# Reading a PIN-domain toxin's surface through a two-helix binder

The target is Toxin 1, a PIN domain from Planctomycetota. PIN domains are best known as nucleases that cut RNA. The sequence used here may be one domain of the full protein.

Target sequence: MILLDTNILLRYANTADPMFAVVDAAINALHNTGEQLSIVPQTIYEFWAVATRPVSANGLGLSVVECQTQVARIRRLCLFLNDLPTLFGEWESLVGTFQCHGRVAYDARLVAAMRTYGLTRILTFNTADFVRYPGLVVLDPASIIAPPSLGATP

The binder is a 70-residue minibinder whose first two helices face the target.

Starting binder sequence: NSERVKKVYLDSLERLEKFPNRNKLGSVVKELEYYIKNEKTLTDKQKEELLEKLVEAADKAEKRLEEEEQ

Predicted complex (target, then binder):
Amino acid sequence: MILLDTNILLRYANTADPMFAVVDAAINALHNTGEQLSIVPQTIYEFWAVATRPVSANGLGLSVVECQTQVARIRRLCLFLNDLPTLFGEWESLVGTFQCHGRVAYDARLVAAMRTYGLTRILTFNTADFVRYPGLVVLDPASIIAPPSLGATP
Amino acid sequence: NSERVKKVYLDSLERLEKFPNRNKLGSVVKELEYYIKNEKTLTDKQKEELLEKLVEAADKAEKRLEEEEQ
Repeated sequence: MILLDTNILLRYANTADPMFAVVDAAINALHNTGEQLSIVPQTIYEFWAVATRPVSANGLGLSVVECQTQVARIRRLCLFLNDLPTLFGEWESLVGTFQCHGRVAYDARLVAAMRTYGLTRILTFNTADFVRYPGLVVLDPASIIAPPSLGATP
Repeated sequence: NSERVKKVYLDSLERLEKFPNRNKLGSVVKELEYYIKNEKTLTDKQKEELLEKLVEAADKAEKRLEEEEQ
């Protein structure tokens, strides 16, 4: 099971994004291995905020109805993992242990949500944001669009 | 495999030509350049071809976006 970070959802919802092709290929590769895709409320809240923001303000410019349609599509693709009562306690522990300042506290909340479900795998374009958390498997979409098979075979 | 990966990046370049956000164009071009250069499955010849096409796609996108602002 792999968690999709918000930037994956945003690029997958935006076919005008040049990285859509990379995300689509990565999602197909995960599906072909039988990997379950997952999302949490935080990634949906963040998705909504950016998706409904004007394009001139670096959003997707979606109407509420269009954004509802995209969220419904995402929820059909992914298992929705709602916040558990233990989330806040996990987050408090993480921000203290890893000295999370400012916006880093939001990444820590996402890692806390993963811990409440025993998840260790995350798909993101922002791999550097997660390197401080030991035991995470942080996957860049570009790293999984092809198997490493160059060389000895004719 | 390298031809499949090349096709994925060619699709990315086609989308770049049509990219609508002038404010993000520079950062998206740099991002594609980074991924093409670091793609382990591409040959050096394939990387060179894709990087040339990246410059062409970026120029087309910039010209189109300048015209749309008028």

Every structure and every outcome below is computed, not measured; no experiment has checked any of them.

## The site and the starting binder

The target's site is mostly small and greasy. Pro18, Met19, Ala21, Val22 and Ala25 form one stretch, and Ala142, Ile145, Ala146 and Pro147 form another. Polar groups sit around them: Arg11, Asp17, Asn58 and Asp140.

In the starting model, the binder's helix 1 lays Val5, Val8 and Tyr9 against target Ile145, with Val8 also reaching Ala21, Val22 and Ala25. Further along, binder Ser12, Arg15 and Leu16 meet target Pro18. From helix 2, binder Glu31 forms a salt bridge with target Arg11, while Tyr35 packs among Met19, Phe125, Asp140 and Ala142 and hydrogen-bonds to Asp140.

Each variant below is compared with the incumbent, meaning the best design so far.

## Helix 1 at Pro18, and the loop at Asn58

Predicted affinity after N1Q/S12T/N21D stands far below that of the incumbent, which stays. In the incumbent, binder Ser12 hydrogen-bonds to the backbone of target Pro18, Asn21 hydrogen-bonds to target Asn58, and Asn1 grazes Pro147. The model finds no reliable placement for the variant, so its new contacts can't be read. Thr12 is bulkier than serine and may crowd Pro18, but the three changes aren't separated.

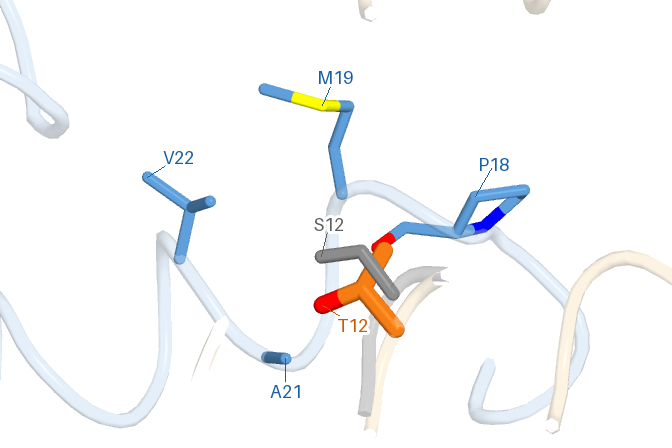
S12T drawn on the earlier design's pose, near target Pro18, Met19, Ala21 and Val22, with the old side chain gray, the new one orange and the target's residues blue. These views use one predicted model apiece and draw its polar contacts as dashes; the text goes by what most predictions agree on, which may be fewer bonds.

S12A/N21T in the binder, when compared with the incumbent, is predicted to produce tighter binding, and it becomes the new incumbent. Ala12 gives up serine's hydrogen bond but still packs against target Pro18. Thr21 loses the bond to Asn58 and only brushes Val55, and binder Leu32 loses its packing on Met19. A small nonpolar side chain probably suits Pro18, although the contacts alone would not have forecast a gain.

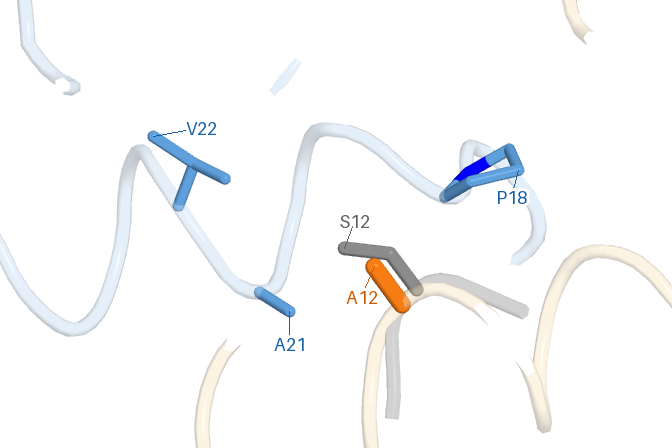
S12A beside target Pro18, Ala21 and Val22.

## Helix 1 across the Ala21 and Ile145 patch

R4M/V8N/A12Q is, by prediction, a large loss for binding, so the incumbent is kept. Its Val8 packs on target Ala21, Val22, Ala25 and Ile145, Arg4 lies on Pro147, and Ala12 touches Pro18. No dependable arrangement emerges for the variant. Asn8 would place a polar group in a greasy patch, a likely part of the problem, though the other two changes may share it.

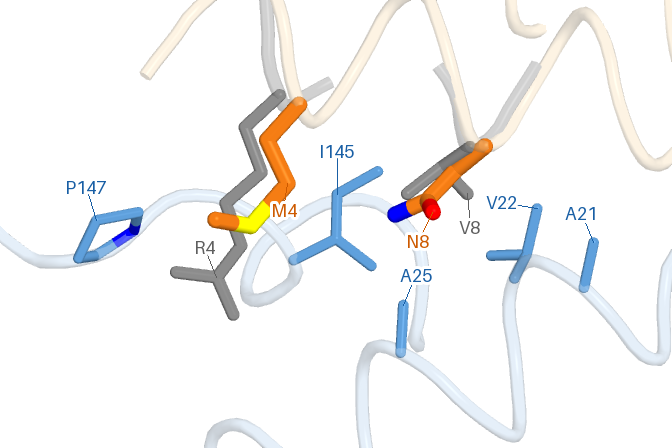
V8N and R4M drawn on the earlier design's pose, near target Ala21, Val22, Ala25, Ile145 and Pro147.

The model says V8I/A12W greatly weakens the interface with the target, and the incumbent stands. Both changes keep a nonpolar character but add bulk, slightly at Val8's four-residue patch and heavily where Ala12 meets target Pro18. The variant's position is again unresolved. Trp12 may simply be too large for the space alanine fills, but this test can't separate it from Ile8.

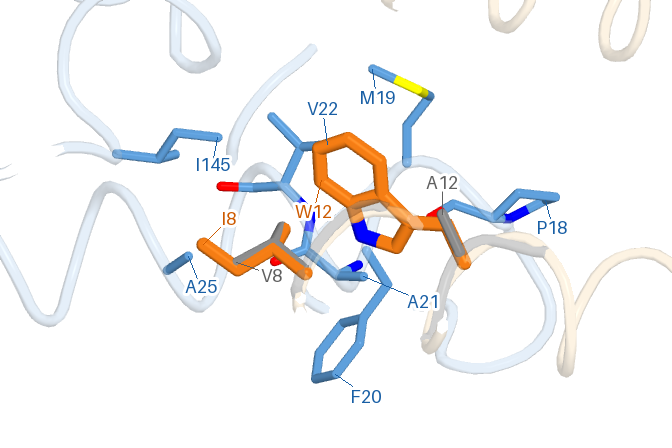
V8I and A12W drawn on the earlier design's pose, near target Pro18, Met19, Phe20, Ala21, Val22, Ala25 and Ile145.

## The loop between the helices, and its neighbors on helix 1

For R4I/F19V/P20L, the predicted outcome is a large loss of affinity, and the design to beat is unchanged. In it, binder Phe19 packs on target Pro18 and Pro20 on Ala16, while Arg4 covers Pro147 at the far end. The model can't place the variant with confidence. Val19 is smaller than phenylalanine and offers less surface to Pro18, which may contribute alongside the other two changes.

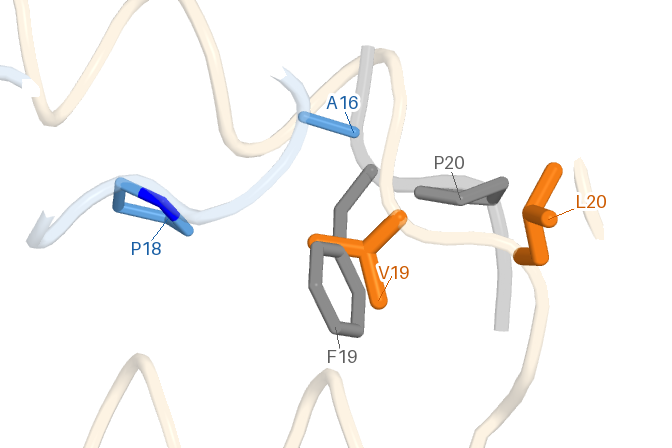
F19V and P20L drawn on the earlier design's pose, near target Ala16 and Pro18.

After Y9F/L16F, the binder is predicted to hold on to the target far more loosely than the incumbent does, so nothing is carried forward. Here the model does give a clear arrangement. Phe9 still packs on target Ile145 and Phe16 on Pro18. Nearby, Ala12 and Phe19 let go of Pro18, and Pro20 lets go of Ala16, while Phe19 picks up Ala16 and Glu31 picks up Met19. The bulkier Phe16 may disturb its neighbors, but these shifts don't clearly explain so large a drop.

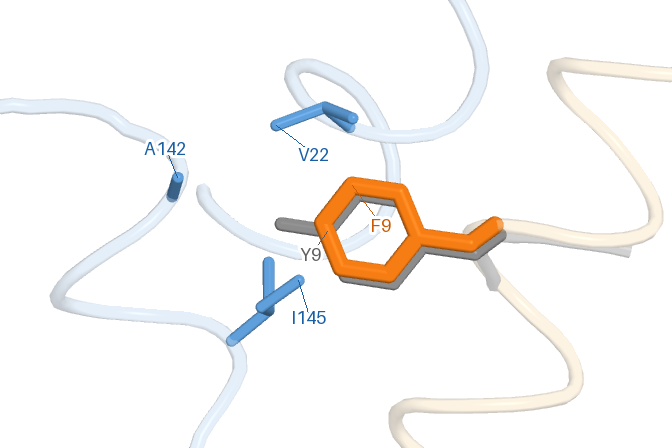
Y9F near target Val22, Ala142 and Ile145.

Predicted affinity after R4K/V8E stands far below that of the incumbent, which remains in place. Lys4 keeps the positive charge that Arg4 holds near target Pro147. Glu8 is the more drastic change, putting a negative charge where valine packs on Ala21, Val22, Ala25 and Ile145. The modelled complex is too uncertain to read. Burying a charge among nonpolar side chains is costly, so Glu8 is the likelier culprit, though not a proven one.

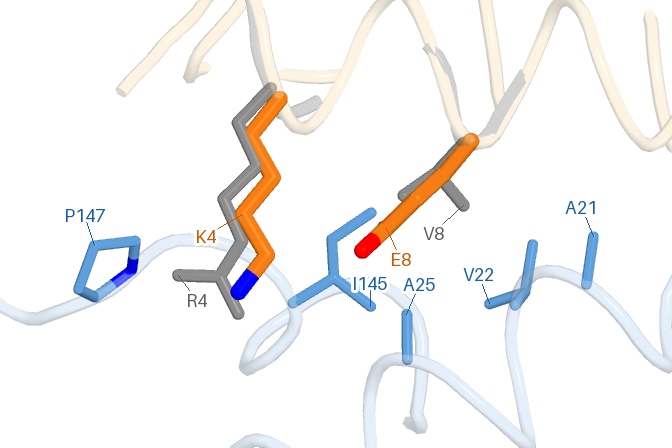
V8E and R4K drawn on the earlier design's pose, near target Ala21, Val22, Ala25, Ile145 and Pro147.

## Helix 2 beside Asn58, and Arg15 on helix 1

L16I/K24M/L32W in the binder, when compared with the incumbent, is predicted to produce much looser binding, and the incumbent holds. There, Leu16 packs on target Pro18, Lys24 hydrogen-bonds to Asn58, and Leu32 sits lightly by Pro18 and Met19. The variant has no trustworthy placement. Met24 can't replace lysine's charged, hydrogen-bonding end, which may cost the Asn58 contact, while Trp32 adds considerable bulk.

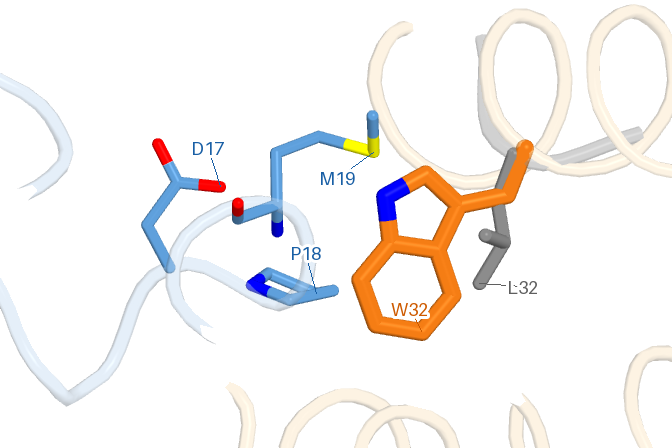
L32W drawn on the earlier design's pose, near target Asp17, Pro18 and Met19.

V5I/V8I/R15L is, by prediction, a large loss for binding, and the incumbent is retained. Its Arg15 hydrogen-bonds to the backbone of target Thr15 and packs on Asp17, Pro18 and Phe20, while Val5 and Val8 cover the Ile145 side. How the variant would sit is unclear. Leu15 has neither arginine's charge nor its hydrogen-bonding ability, a plausible source of loss, though both isoleucines came with it.

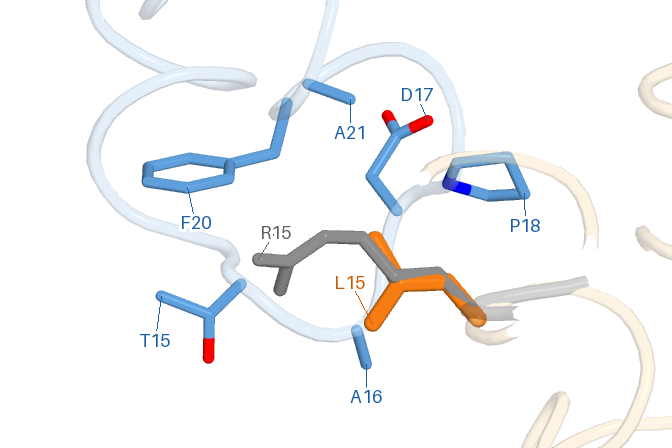
R15L drawn on the earlier design's pose, near target Thr15, Ala16, Asp17, Pro18, Phe20 and Ala21.

## Helix 2 at Arg11

The model says Y9L/E31L/E39R greatly weakens the interface with the target, leaving the incumbent in front. In that design, binder Glu31 forms a salt bridge with target Arg11, Tyr9 packs on Ile145, and Glu39 lightly touches Ala142 and Ile145. The variant's contacts remain unknown. Leu31 carries no charge and can't pair with Arg11, so losing that salt bridge probably hurts, but two other positions change as well.

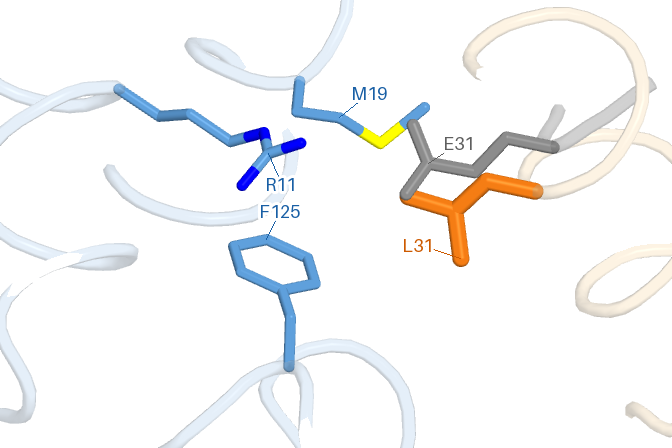
E31L near target Arg11, Met19 and Phe125.

For L16E/E31D, the predicted outcome is a large loss of affinity, and the incumbent survives. Asp31 keeps the negative charge facing target Arg11 but on a shorter side chain. Glu16 puts a charge where leucine packs on Pro18. The model offers no firm picture of the result. The shorter reach of Asp31 and the misplaced charge of Glu16 are both plausible causes, and nothing here tells them apart.

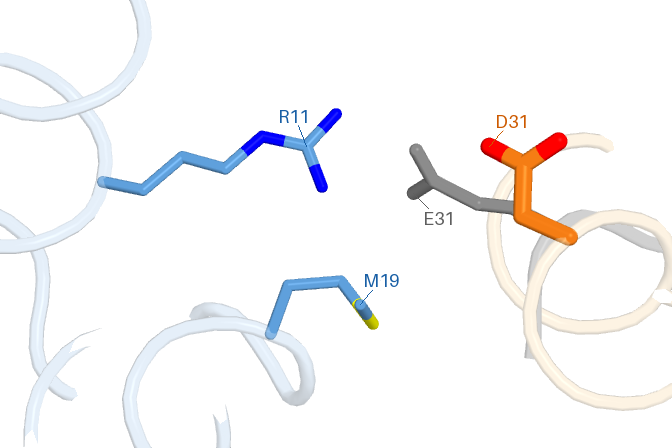
E31D drawn on the earlier design's pose, near target Arg11 and Met19.

## Both ends of the contact: Ile145 and Pro18

After N1L/Y9F/L16I, the binder is predicted to hold on to the target far more loosely than the incumbent does, so the incumbent continues. It has Asn1 on target Pro147, Tyr9 on Ile145 and Leu16 on Pro18. All three replacements are nonpolar, and Phe9 differs from tyrosine only by a missing hydroxyl. With the complex unresolved, the contacts don't explain the result. Ile16 does have a different shape from leucine, which may matter at Pro18.

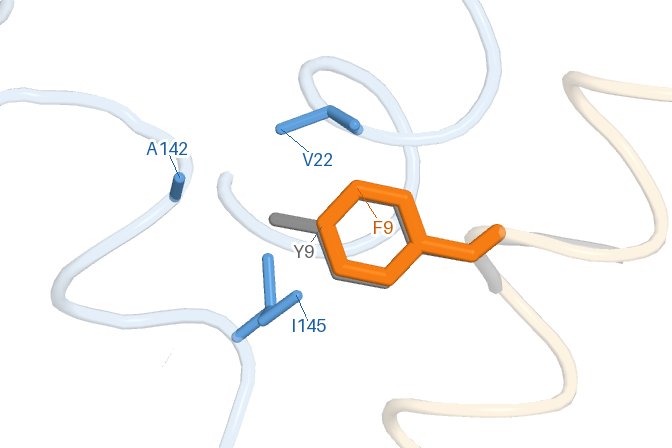
Y9F drawn on the earlier design's pose, near target Val22, Ala142 and Ile145.

Predicted affinity after L16R/V28P/E39I stands far below that of the incumbent, which is still the reference. Its Leu16 and Val28 both pack on target Pro18, from helix 1 and helix 2 respectively. The variant again can't be positioned reliably. Pro28 falls within helix 2, where proline can disrupt helical structure, and Arg16 brings charge to a nonpolar contact. Either could contribute, as could Ile39.

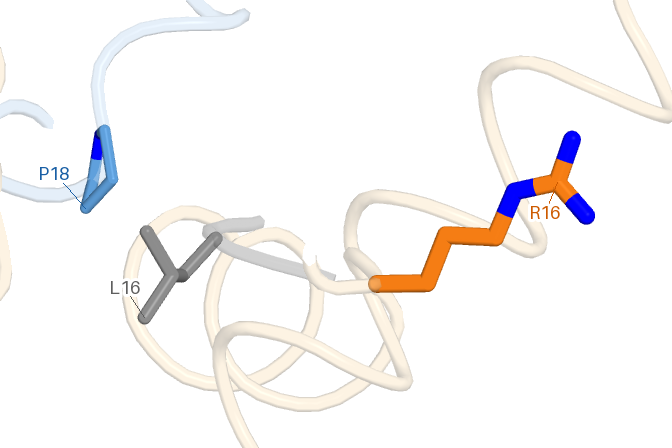
L16R drawn on the earlier design's pose, near target Pro18.

## The loop after helix 2, at Ala142

N1S/G26P/E39Q in the binder, when compared with the incumbent, is predicted to produce tighter binding, and it takes over as incumbent. Gln39 hydrogen-bonds to the backbone of target Ala142, where Glu39 made only light contact with Ala142 and Ile145. Ser1 gives up asparagine's packing on Pro147, and position 26 has no lasting contact before or after. The new hydrogen bond probably helps, although the other changes can't be ruled out as contributors.

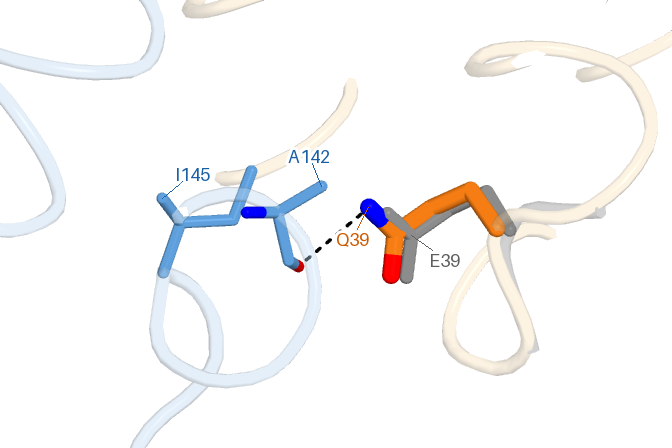
E39Q near target Ala142 and Ile145.

A12L/K24N/Q39L is, by prediction, a large loss for binding, and the incumbent is unchanged. Leu39 can't make glutamine's side-chain hydrogen bond to the backbone of target Ala142. Leu12 enlarges the alanine at Pro18, and Asn24 shortens the lysine that packs on Asn58. No settled arrangement is available. The lost hydrogen-bonding ability at position 39 may contribute, but three contacts are altered at once.

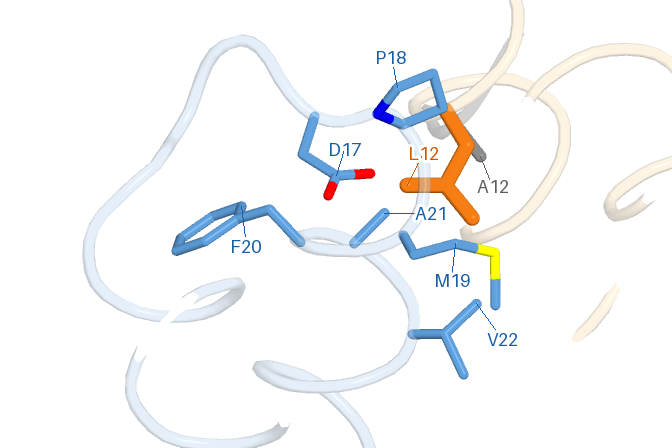
A12L drawn on the earlier design's pose, near target Asp17, Pro18, Met19, Phe20, Ala21 and Val22.

## Helix 2 over Pro18 and Met19

The model says E14D/V28R/T41G strengthens the interface with the target, and this variant becomes the incumbent. Arg28 still packs on target Pro18, as Val28 did. Asp14, like Glu14, has no lasting contact, and Gly41 only skims Pro147 where Thr41 packed on Ala146. Elsewhere, Val5 gains Pro147, Phe19 gains Ala16, and Tyr9 trades Ile145 for Val22. Arginine's long side chain may cover Pro18 while its charge stays near water, but the gain belongs to the set.

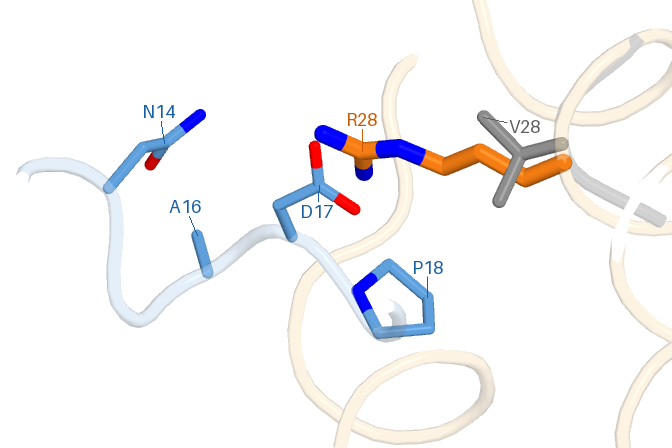
V28R near target Asn14, Ala16, Asp17 and Pro18.

For A12S/Y35K, the predicted outcome is a large loss of affinity, and the incumbent stays. Its Tyr35 packs on target Met19, Phe125, Asp140 and Ala142 and hydrogen-bonds to Asp140. Lys35 could still attract Asp140 by charge but has no aromatic ring to fill the same space. The model can't settle the complex. Losing the ring is a likely cost, while Ser12 also restores a polar group at Pro18.

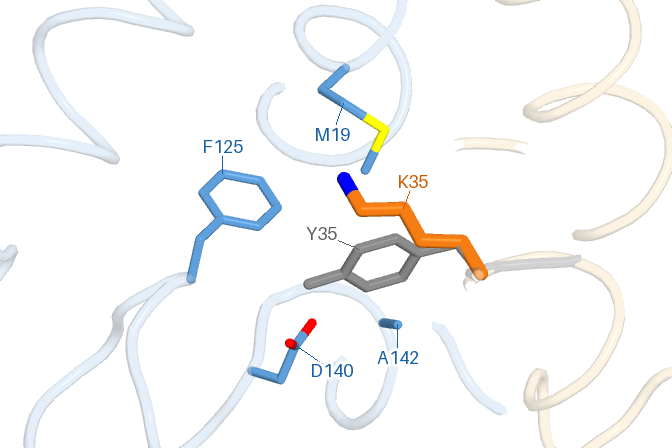
Y35K drawn on the earlier design's pose, near target Met19, Phe125, Asp140 and Ala142.

## Val8 once more, and the outer contacts

After V8K/L16Q/R28V, the binder is predicted to hold on to the target far more loosely than the incumbent does, so the incumbent remains. Lys8 brings a charge to target Ala21, Val22 and Ala25, and Gln16 brings a polar group to Pro18. Val28 returns to a residue that earlier incumbents carried. The variant has no readable contacts. Polar groups in two nonpolar spots offer a reasonable explanation, without showing which matters more.

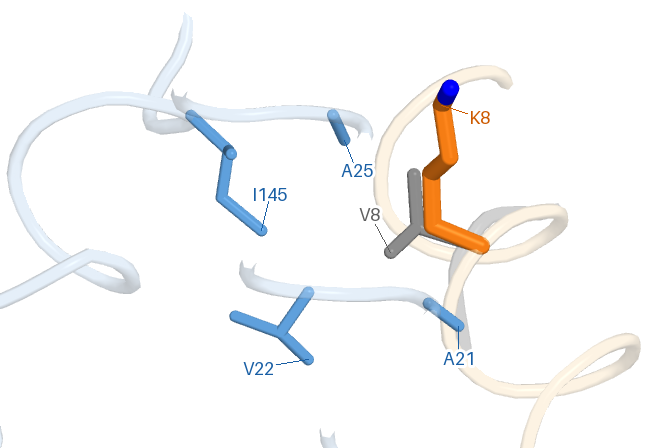
V8K drawn on the earlier design's pose, near target Ala21, Val22, Ala25 and Ile145.

Predicted affinity after S1K/F19Y/Q39K stands far below that of the incumbent, which is kept. This time the contacts are readable. Lys39 hydrogen-bonds to the backbone of target Ala142 and Ile145, and Tyr19 still packs on Ala16. Arg15 gains Asp17 and Leu32 gains Met19. However, Arg4 loses its hydrogen bond to the backbone of Ile145, Tyr9 loses Val22, and Lys24 loses its hydrogen bond to Asn58. Those losses may contribute, but the mixed picture doesn't explain the size of the drop.

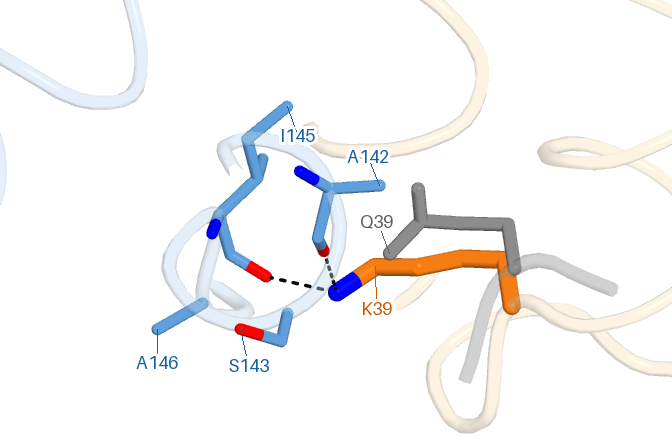
Q39K near target Ala142, Ser143, Ile145 and Ala146.

## The final design

The best design overall is the E14D/V28R/T41G variant, which also carries N1S, S12A, N21T, G26P and E39Q from earlier rounds. Its predicted affinity is far above that of the starting binder.

Final binder sequence: SSERVKKVYLDALDRLEKFPTRNKLPSRVKELEYYIKNQKGLTDKQKEELLEKLVEAADKAEKRLEEEEQ

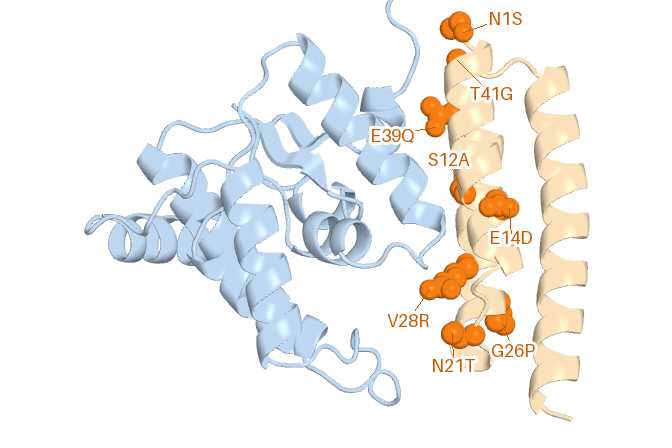
The whole final complex, with the target pale blue, the binder pale orange and the side chains that differ from the start shown as orange spheres.

## What this target wants from a binder

The predictions favor a compact, nonpolar helix 1. Val8 is the clearest case: isoleucine, asparagine, glutamate and lysine all appear only in variants that lose heavily, always with other changes. A mid-sized nonpolar side chain seems to suit target Ala21, Val22 and Ala25, and polar or charged groups look best avoided there.

Around target Pro18, the predictions favor leucine at binder position 16 and alanine at 12. Every variant that replaces Leu16 loses, whether the newcomer is nonpolar, polar or charged. Alanine at 12 arrives with a gain, and larger or more polar replacements come with losses. Arginine at 28 is compatible with the same proline, so charge is tolerated at some positions around it and not obviously at others.

The polar contacts call for specific partners. Glu31 faces target Arg11, and neither leucine nor the shorter aspartate appears in a successful variant. Arg15 reaches the backbone of Thr15, and Tyr35 combines an aromatic ring with a hydrogen bond to Asp140; each was replaced only once, in a losing combination. At position 39, glutamine's hydrogen bond to the backbone of Ala142 accompanies a gain, yet lysine keeps that bond in a variant that loses, so the bond alone is not enough.

Most variants change several residues together, so these are preferences, not proofs. The safest reading is to keep Val8, Leu16, Glu31 and Tyr35, keep position 12 small, and avoid placing bulk or charge in the tight nonpolar contacts of helix 1.